# Fv substitutions against a Kitasatospora YCII-related domain-containing protein

The target was a YCII-related domain-containing protein from Kitasatospora.

Target sequence: MYLVHMVLVAASTREMPDRLGELISSAARPEDRLEHLSVHLSAPGRLVVGAYLLAERLEEAERRAVALCDRALSTVPELRGWRLVDAGVPLLAPFYEGLL

Starting Fv, numbered sequentially along each chain: VH: EVQLQQSGPELVQPGASVKISCKTSGYTSTSNAIHWVKQSHGKSLEWIGGIDLEDGEASYKQSFKDKATLTVDKSSSTAYMELNSLTSEDSAVYYCATSLFDYWGQGTLVTVSA VL: DILLTQSPAILSVSPGERVSFSCRASQSIRFRLHWFQQRINGSPRLLIEYASLSVSGIPSRFSGSGSGTDFTLTINSVESEDIADYYCQQSARSPLTFGSGTKLEIK

All structures and binding outcomes here were predicted by computation rather than measured.

## VL Tyr50→Leu + VL Ala51→Tyr

In CDR-L2, VL Tyr50 lay against target Val66, Ala67 and Asp70 and hydrogen-bonded to Asp70, while VL Ala51 grazed target Arg63. The modelled interface deteriorated sharply, and the starting design remained the parent sequence. VL Tyr51 reached target Glu59, but VL Leu50 lost Asp70, and the VL Gly66 backbone lost its hydrogen bond to target Arg63. Either the missing hydroxyl or the added bulk could have been responsible.

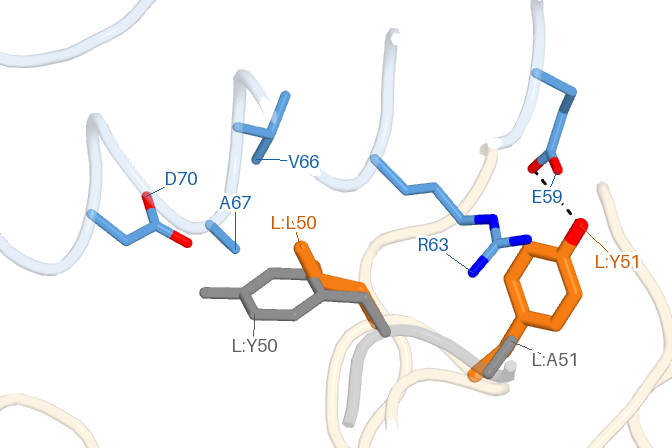
VL Tyr50→Leu + VL Ala51→Tyr near target Glu59, Arg63, Val66, Ala67 and Asp70, with old side chains gray, new ones orange and target residues blue. The close-ups each come from a single predicted structure, whose polar contacts are dashed; the text follows the consensus of the predictions, so the two can differ.

## VL Arg30→Lys

VL Arg30 in CDR-L1 only brushed target Glu62 and Ala87. Predicted affinity increased, and this mutant became the parent sequence. The lysine kept the positive charge and just a faint contact with Ala87, so the contacts did not explain the gain.

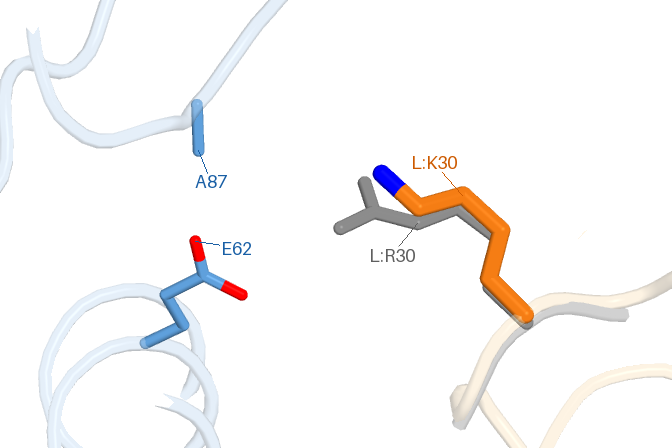
VL Arg30→Lys beside target Glu62 and Ala87.

## VH Asn32→Leu + VH Ala33→Glu

VH Asn32 in CDR-H1 hydrogen-bonded to target Arg80 and the Leu73 backbone, and met target Ser74 through packing and a backbone-to-backbone hydrogen bond. VH Ala33 had no steady contact. The calculation favored the pair, and both were carried forward. VH Leu32 kept the backbone bond and rested on target Ser74, Thr75 and Pro77, while VH Glu33 made no lasting contact. Nonpolar packing may have suited this helix end, though neither substitution was tested alone.

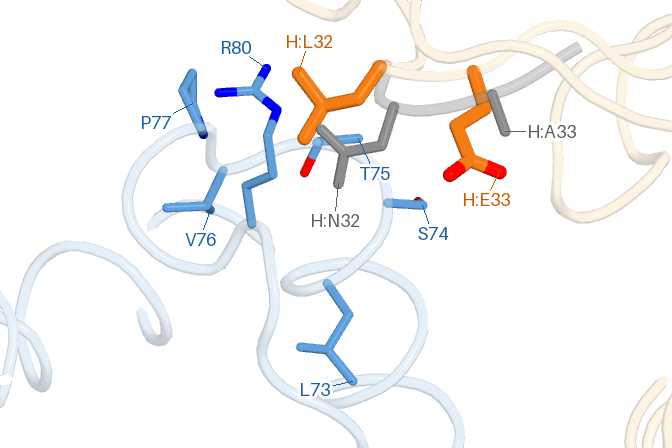
VH Asn32→Leu + VH Ala33→Glu near target Leu73 to Pro77 and Arg80.

## VL Leu53→Tyr

VL Leu53 in CDR-L2 leaned on target Arg63 and Arg64. Predicted affinity was much lower with tyrosine, which was dropped. The new side chain hydrogen-bonded to target Asp32 and the Glu31 backbone, but the salt bridge between VH Asp102 and target Arg29 disappeared. The larger ring probably shifted the fit at a cost that its new bonds could not repay.

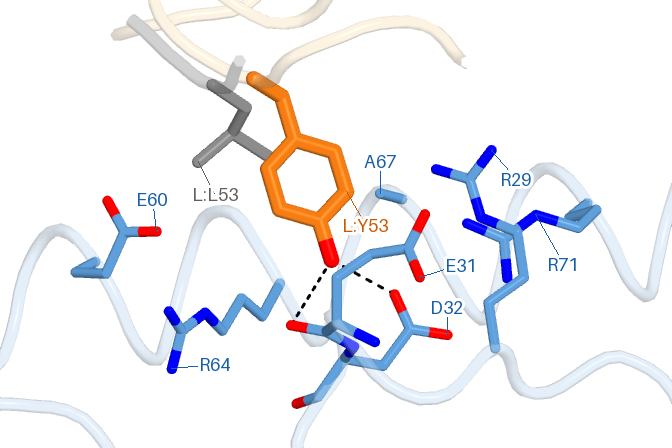
VL Leu53→Tyr among target Arg29, Glu31, Asp32, Arg64 and Ala67.

## VH Ser99→Thr + VL Leu53→Phe

VH Ser99 in CDR-H3 skimmed target Ser74, and VL Leu53 sat against target Arg63 and Arg64. The mutant was predicted to destabilize the complex and was not kept. Both new residues packed against those same partners. Target Arg29 traded VH Asp102 for VL Glu49, and VL Tyr50 lost target Val66. The resemblance to the tyrosine mutant suggested that a ring at VL 53 disturbed its surroundings.

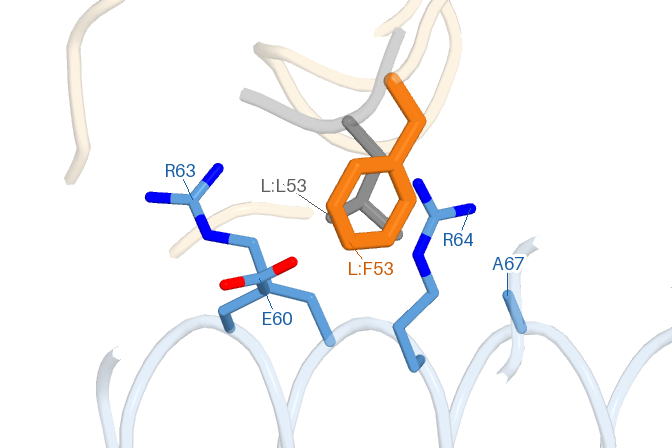
VL Leu53→Phe beside target Glu60, Arg63, Arg64 and Ala67.

## VH Leu100→Ala + VL Phe31→Tyr

VH Leu100 in CDR-H3 nestled against target Asp70, Arg71 and Ser74, while VL Phe31 in CDR-L1 covered target Glu62, Arg63 and Val66. Predicted affinity decreased, so the parent sequence stayed. VL Tyr31 retained the packing and added a hydrogen bond to Glu62, but VH Ala100 had no steady contact. Removal of the leucine was the likelier cause.

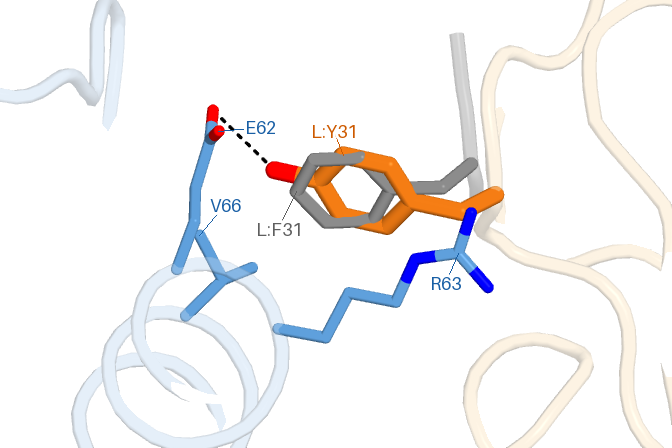
VL Phe31→Tyr against target Glu62, Arg63 and Val66.

## VH Leu32→Arg + VH Ser99→Lys

VH Leu32 contacted target Ser74, Thr75 and Pro77, and VH Ser99 lightly touched Ser74. Predicted affinity was essentially unchanged, and neither substitution was adopted. Both new side chains only grazed the target, and VH Leu100 lost target Ser74. The contacts did not show why these losses cost so little, but leucine seemed dispensable at VH 32.

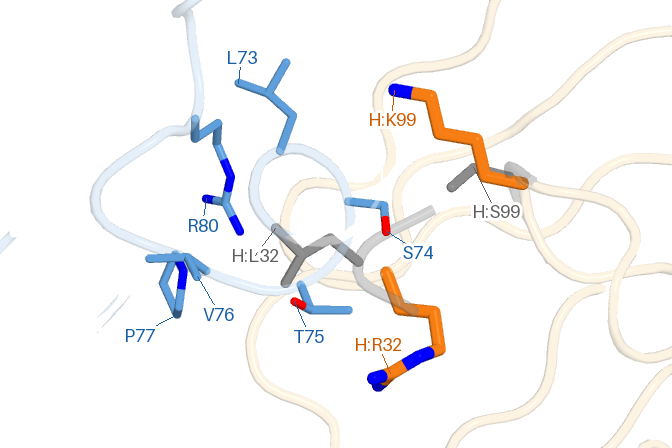
VH Leu32→Arg + VH Ser99→Lys near target Leu73 to Pro77 and Arg80.

## VH Asp52→Lys + VL Leu53→Phe

VH Asp52 in CDR-H2 formed a salt bridge with target Arg80, and VL Leu53 rested on target Arg63 and Arg64. The calculation strongly disfavored this mutant, which was discarded. It could not be placed reliably on the target. Since VL Phe53 had earlier been tolerated better, putting a positive charge opposite Arg80 probably added much of the damage.

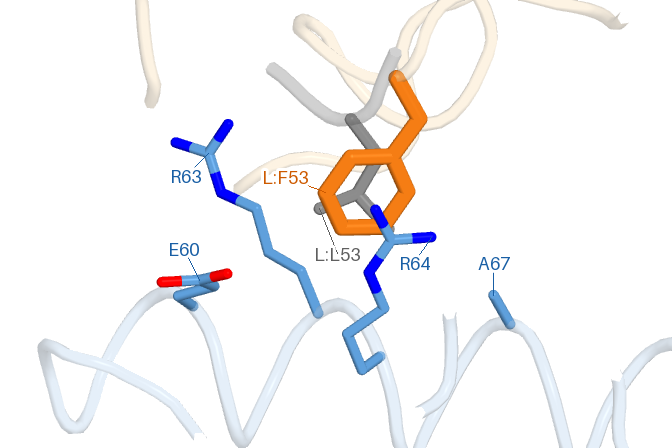
VL Leu53→Phe with target Glu60, Arg63, Arg64 and Ala67.

## VH Thr28→Gly + VL Ala92→Ile

Neither VH Thr28 in CDR-H1 nor VL Ala92 in CDR-L3 made steady contact with the target. The modelled interface improved, and the mutant became the parent sequence. The new residues also stayed clear of the target. An indirect effect on loop shape was possible, but the contacts offered no explanation.

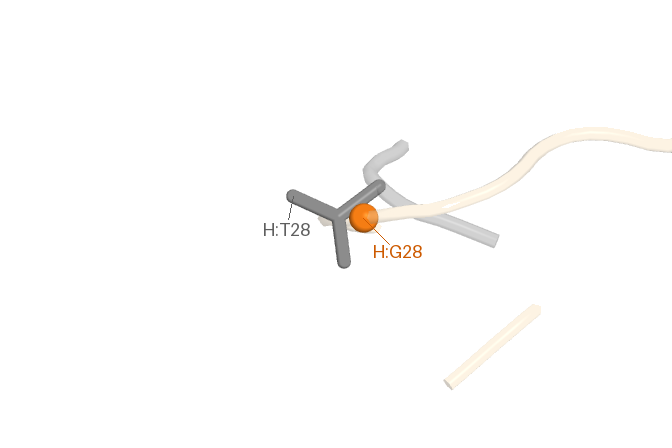
VH Thr28→Gly, with no target residue close enough to be drawn.

## VH Ser99→Gly + VH Leu100→Ala

VH Ser99 lay at the edge of target Ser74, and VH Leu100 packed against target Asp70, Arg71 and Ser74. Predicted affinity decreased steeply, and the pair was rejected. Neither small residue held on to the target, although VH Asp55 gained a salt bridge to target Arg80. CDR-H3 had probably lost its main packing surface, and glycine may also have loosened the loop.

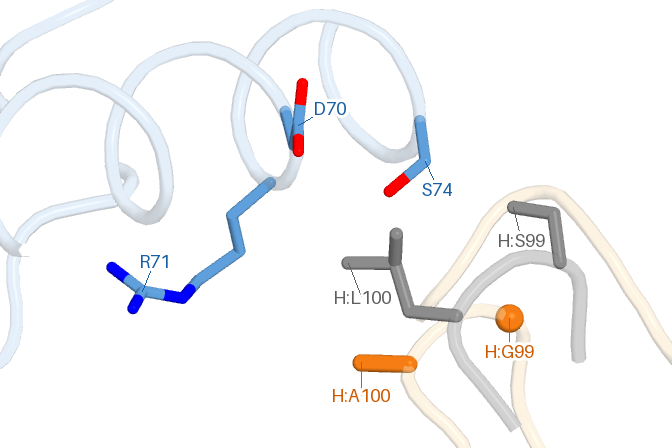
VH Ser99→Gly + VH Leu100→Ala opposite target Asp70, Arg71 and Ser74.

## VL Leu53→Gln + VL Ser56→Lys

In CDR-L2, VL Leu53 contacted target Arg63 and Arg64, and VL Ser56 brushed target Glu31. The modelled interface deteriorated, leaving the parent sequence in place. VL Gln53 kept the packing and hydrogen-bonded to the Arg64 backbone, but VL Lys56 found no partner and VL Gly66 lost its bond to target Arg63. Leucine may have suited the aliphatic stems of these arginines better than a polar amide did.

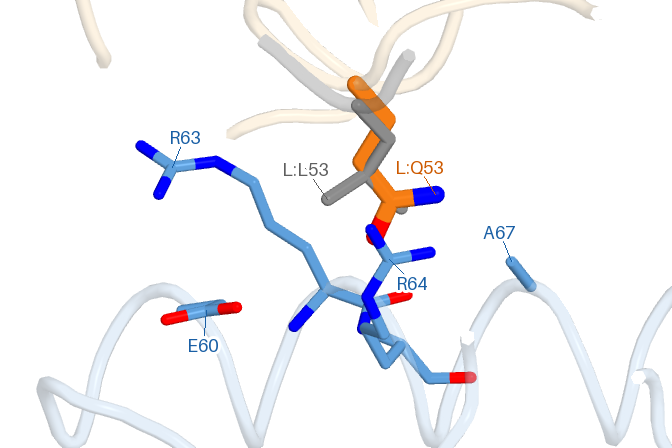
VL Leu53→Gln beside target Glu60, Arg63, Arg64 and Ala67.

## VH Glu54→Gln + VL Tyr50→Lys

VH Glu54 in CDR-H2 lay along target Arg80, while VL Tyr50 spanned target Val66, Ala67 and Asp70 and hydrogen-bonded to the last. Predicted affinity was lower, and the substitutions were set aside. VH Gln54 still packed against Arg80, and VL Lys50 kept Val66 and Ala67 and formed a salt bridge with Asp70. That bridge apparently did not offset the loss of the ring, of the acid near Arg80, or of both.

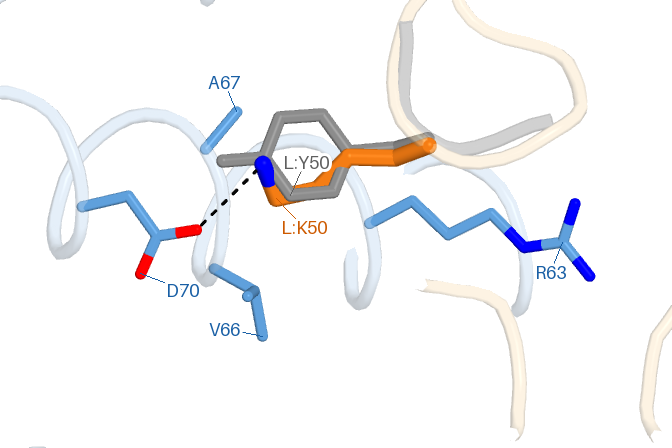
VL Tyr50→Lys facing target Arg63, Val66, Ala67 and Asp70.

## VL Arg32→Met + VL Tyr50→Asp

Both original residues engaged target Asp70, VL Arg32 in CDR-L1 by a salt bridge and VL Tyr50 by packing and a hydrogen bond. The mutant was predicted to destabilize the complex severely and was abandoned. No dependable binding arrangement emerged. Removing both partners of Asp70 while placing another carboxylate nearby likely made the site repulsive.

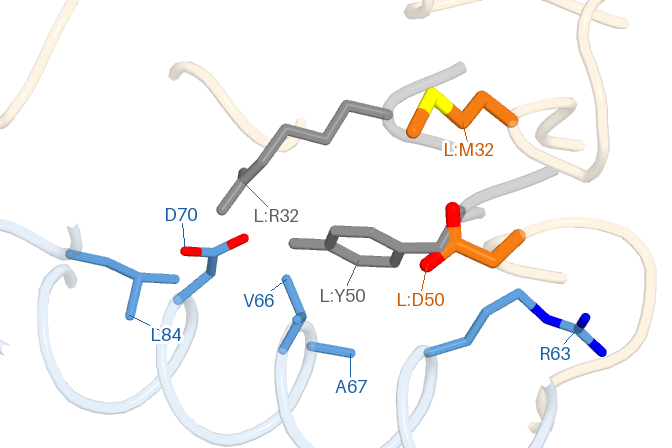
VL Arg32→Met + VL Tyr50→Asp near target Arg63, Val66, Ala67, Asp70 and Leu84.

## VH Gly28→Thr + VL Val55→Leu

This mutant restored the original threonine at VH 28 and enlarged VL Val55 in CDR-L2, two positions without steady target contact. The calculation showed no clear preference, so the parent sequence was retained. VL Leu55 just reached target Arg29, which gained a salt bridge with VL Glu49. Glycine at VH 28 may have mattered little, unless the two substitutions offset each other.

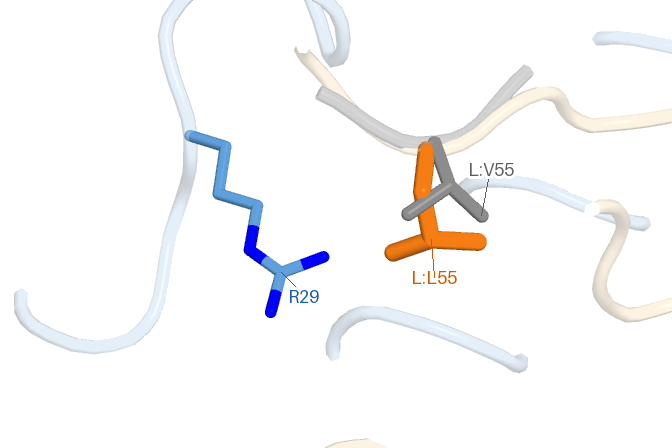
VL Val55→Leu near target Arg29.

## VL Arg93→Gln

VL Arg93 in CDR-L3 had no lasting contact with the target. Predicted affinity stayed about level, and the substitution was not carried forward. Glutamine made no steady contact either, suggesting that this charge contributed little.

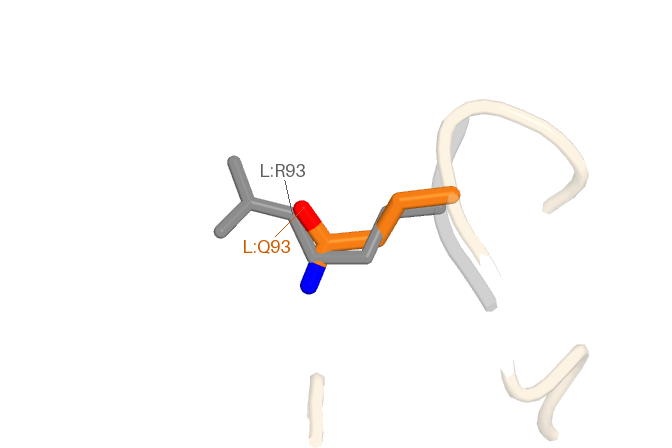
VL Arg93→Gln, with no target residue near enough to be shown.

## VH Leu100→Val

VH Leu100 bore on target Asp70, Arg71 and Ser74. Valine was disfavored by the calculation, and leucine stayed. The shorter side chain managed only a light touch on Ser74. This lone substitution indicated that the position needed reach as well as hydrophobicity.

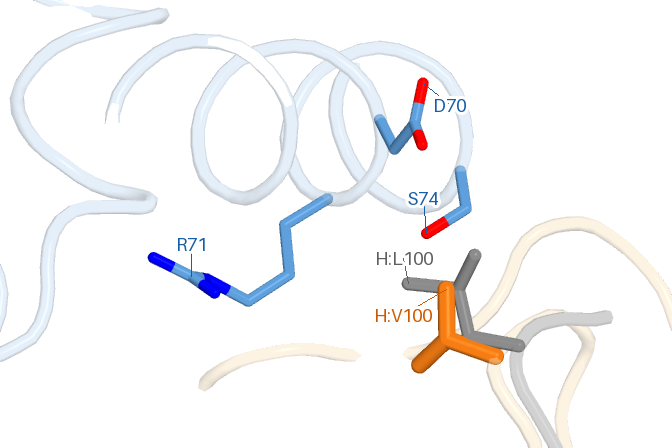
VH Leu100→Val opposite target Asp70, Arg71 and Ser74.

## VH Asp52→Arg + VH Leu100→Met

VH Asp52 paired with target Arg80, and VH Leu100 packed against target Asp70, Arg71 and Ser74. Predicted affinity was far lower, and the parent sequence was unchanged. VH Arg52 put a like charge beside Arg80, which now formed salt bridges with VH Glu54 and Asp55. VH Met100 merely skimmed leucine's former partners, and VH Leu32 lost target Ser74 and Thr75. Repulsion and looser packing plausibly both contributed.

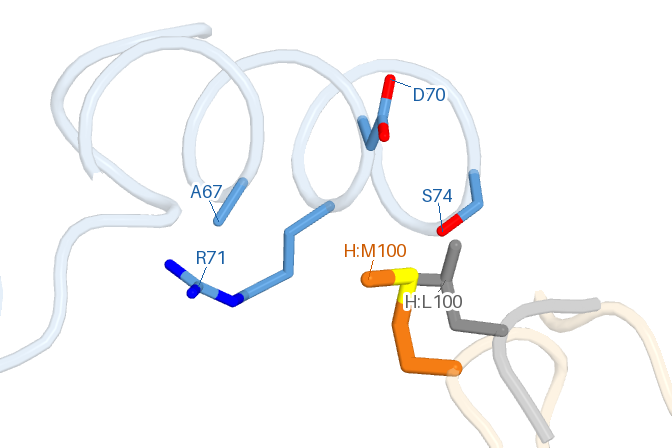
VH Leu100→Met near target Ala67, Asp70, Arg71 and Ser74.

## VH Leu100→Gln + VL Leu53→Trp

VH Leu100 met target Asp70, Arg71 and Ser74, while VL Leu53 met target Arg63 and Arg64. The modelled interface deteriorated markedly, and the mutant was not adopted. VH Gln100 retained only Arg71. VL Trp53 added target Ala67 and a hydrogen bond to target Glu60, but VL Tyr50 lost its packing on target Val66 and Asp70, and VH Asp102 lost target Arg29. As with the other rings at VL 53, extra bulk seemed to displace existing contacts.

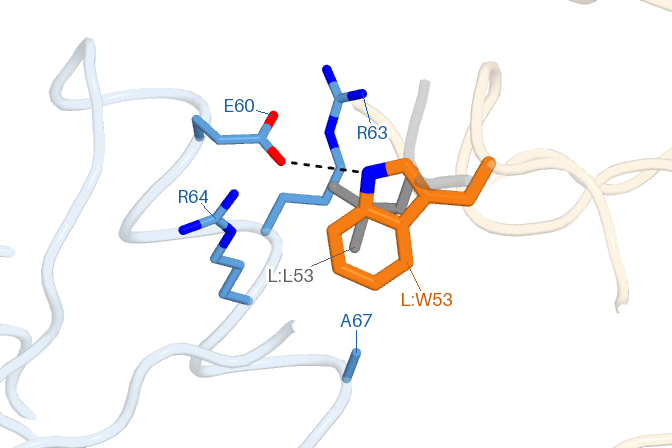
VL Leu53→Trp beside target Glu60, Arg63, Arg64 and Ala67.

## Final design

The best design carried VH Thr28→Gly + VH Asn32→Leu + VH Ala33→Glu + VL Arg30→Lys + VL Ala92→Ile. Its interface was modelled with confidence, and its predicted affinity was much higher than that of the starting Fv.

Final sequence: VH: EVQLQQSGPELVQPGASVKISCKTSGYGSTSLEIHWVKQSHGKSLEWIGGIDLEDGEASYKQSFKDKATLTVDKSSSTAYMELNSLTSEDSAVYYCATSLFDYWGQGTLVTVSA VL: DILLTQSPAILSVSPGERVSFSCRASQSIKFRLHWFQQRINGSPRLLIEYASLSVSGIPSRFSGSGSGTDFTLTINSVESEDIADYYCQQSIRSPLTFGSGTKLEIK

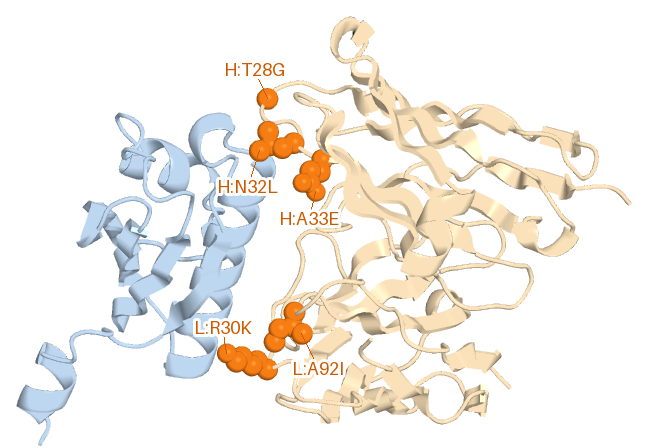
The whole final complex, with the target pale blue, the binder pale orange and side chains that differ from the start as orange spheres.

## What the predictions favored for this target

The predictions favored close packing along the target's helical surface from Glu62 to Pro77. Leucine was preferred at VH 100, against target Asp70, Arg71 and Ser74, and at VL 53, against target Arg63 and Arg64. Aromatic VL Phe31 and VL Tyr50 covered the area around target Val66. VH 32 also packed here but appeared more tolerant.

Complementary polar groups completed the favored interface. Target Asp70 was held by VL Arg32 and the VL Tyr50 hydroxyl, and target Arg63 by VL Ser52 and the VL Gly66 backbone. The target's loop residues Arg80 and Arg29 paired with the acidic VH Asp52 and VH Asp102, respectively.

The calculation disfavored mutants with a positive charge at VH 52, a ring or amide at VL 53, or any tested replacement of VH Leu100 or VL Tyr50, although most of these came paired with another substitution. New hydrogen bonds rarely made up for disturbed contacts. The predicted gains came from peripheral substitutions that left this core intact, often for reasons the contacts did not reveal.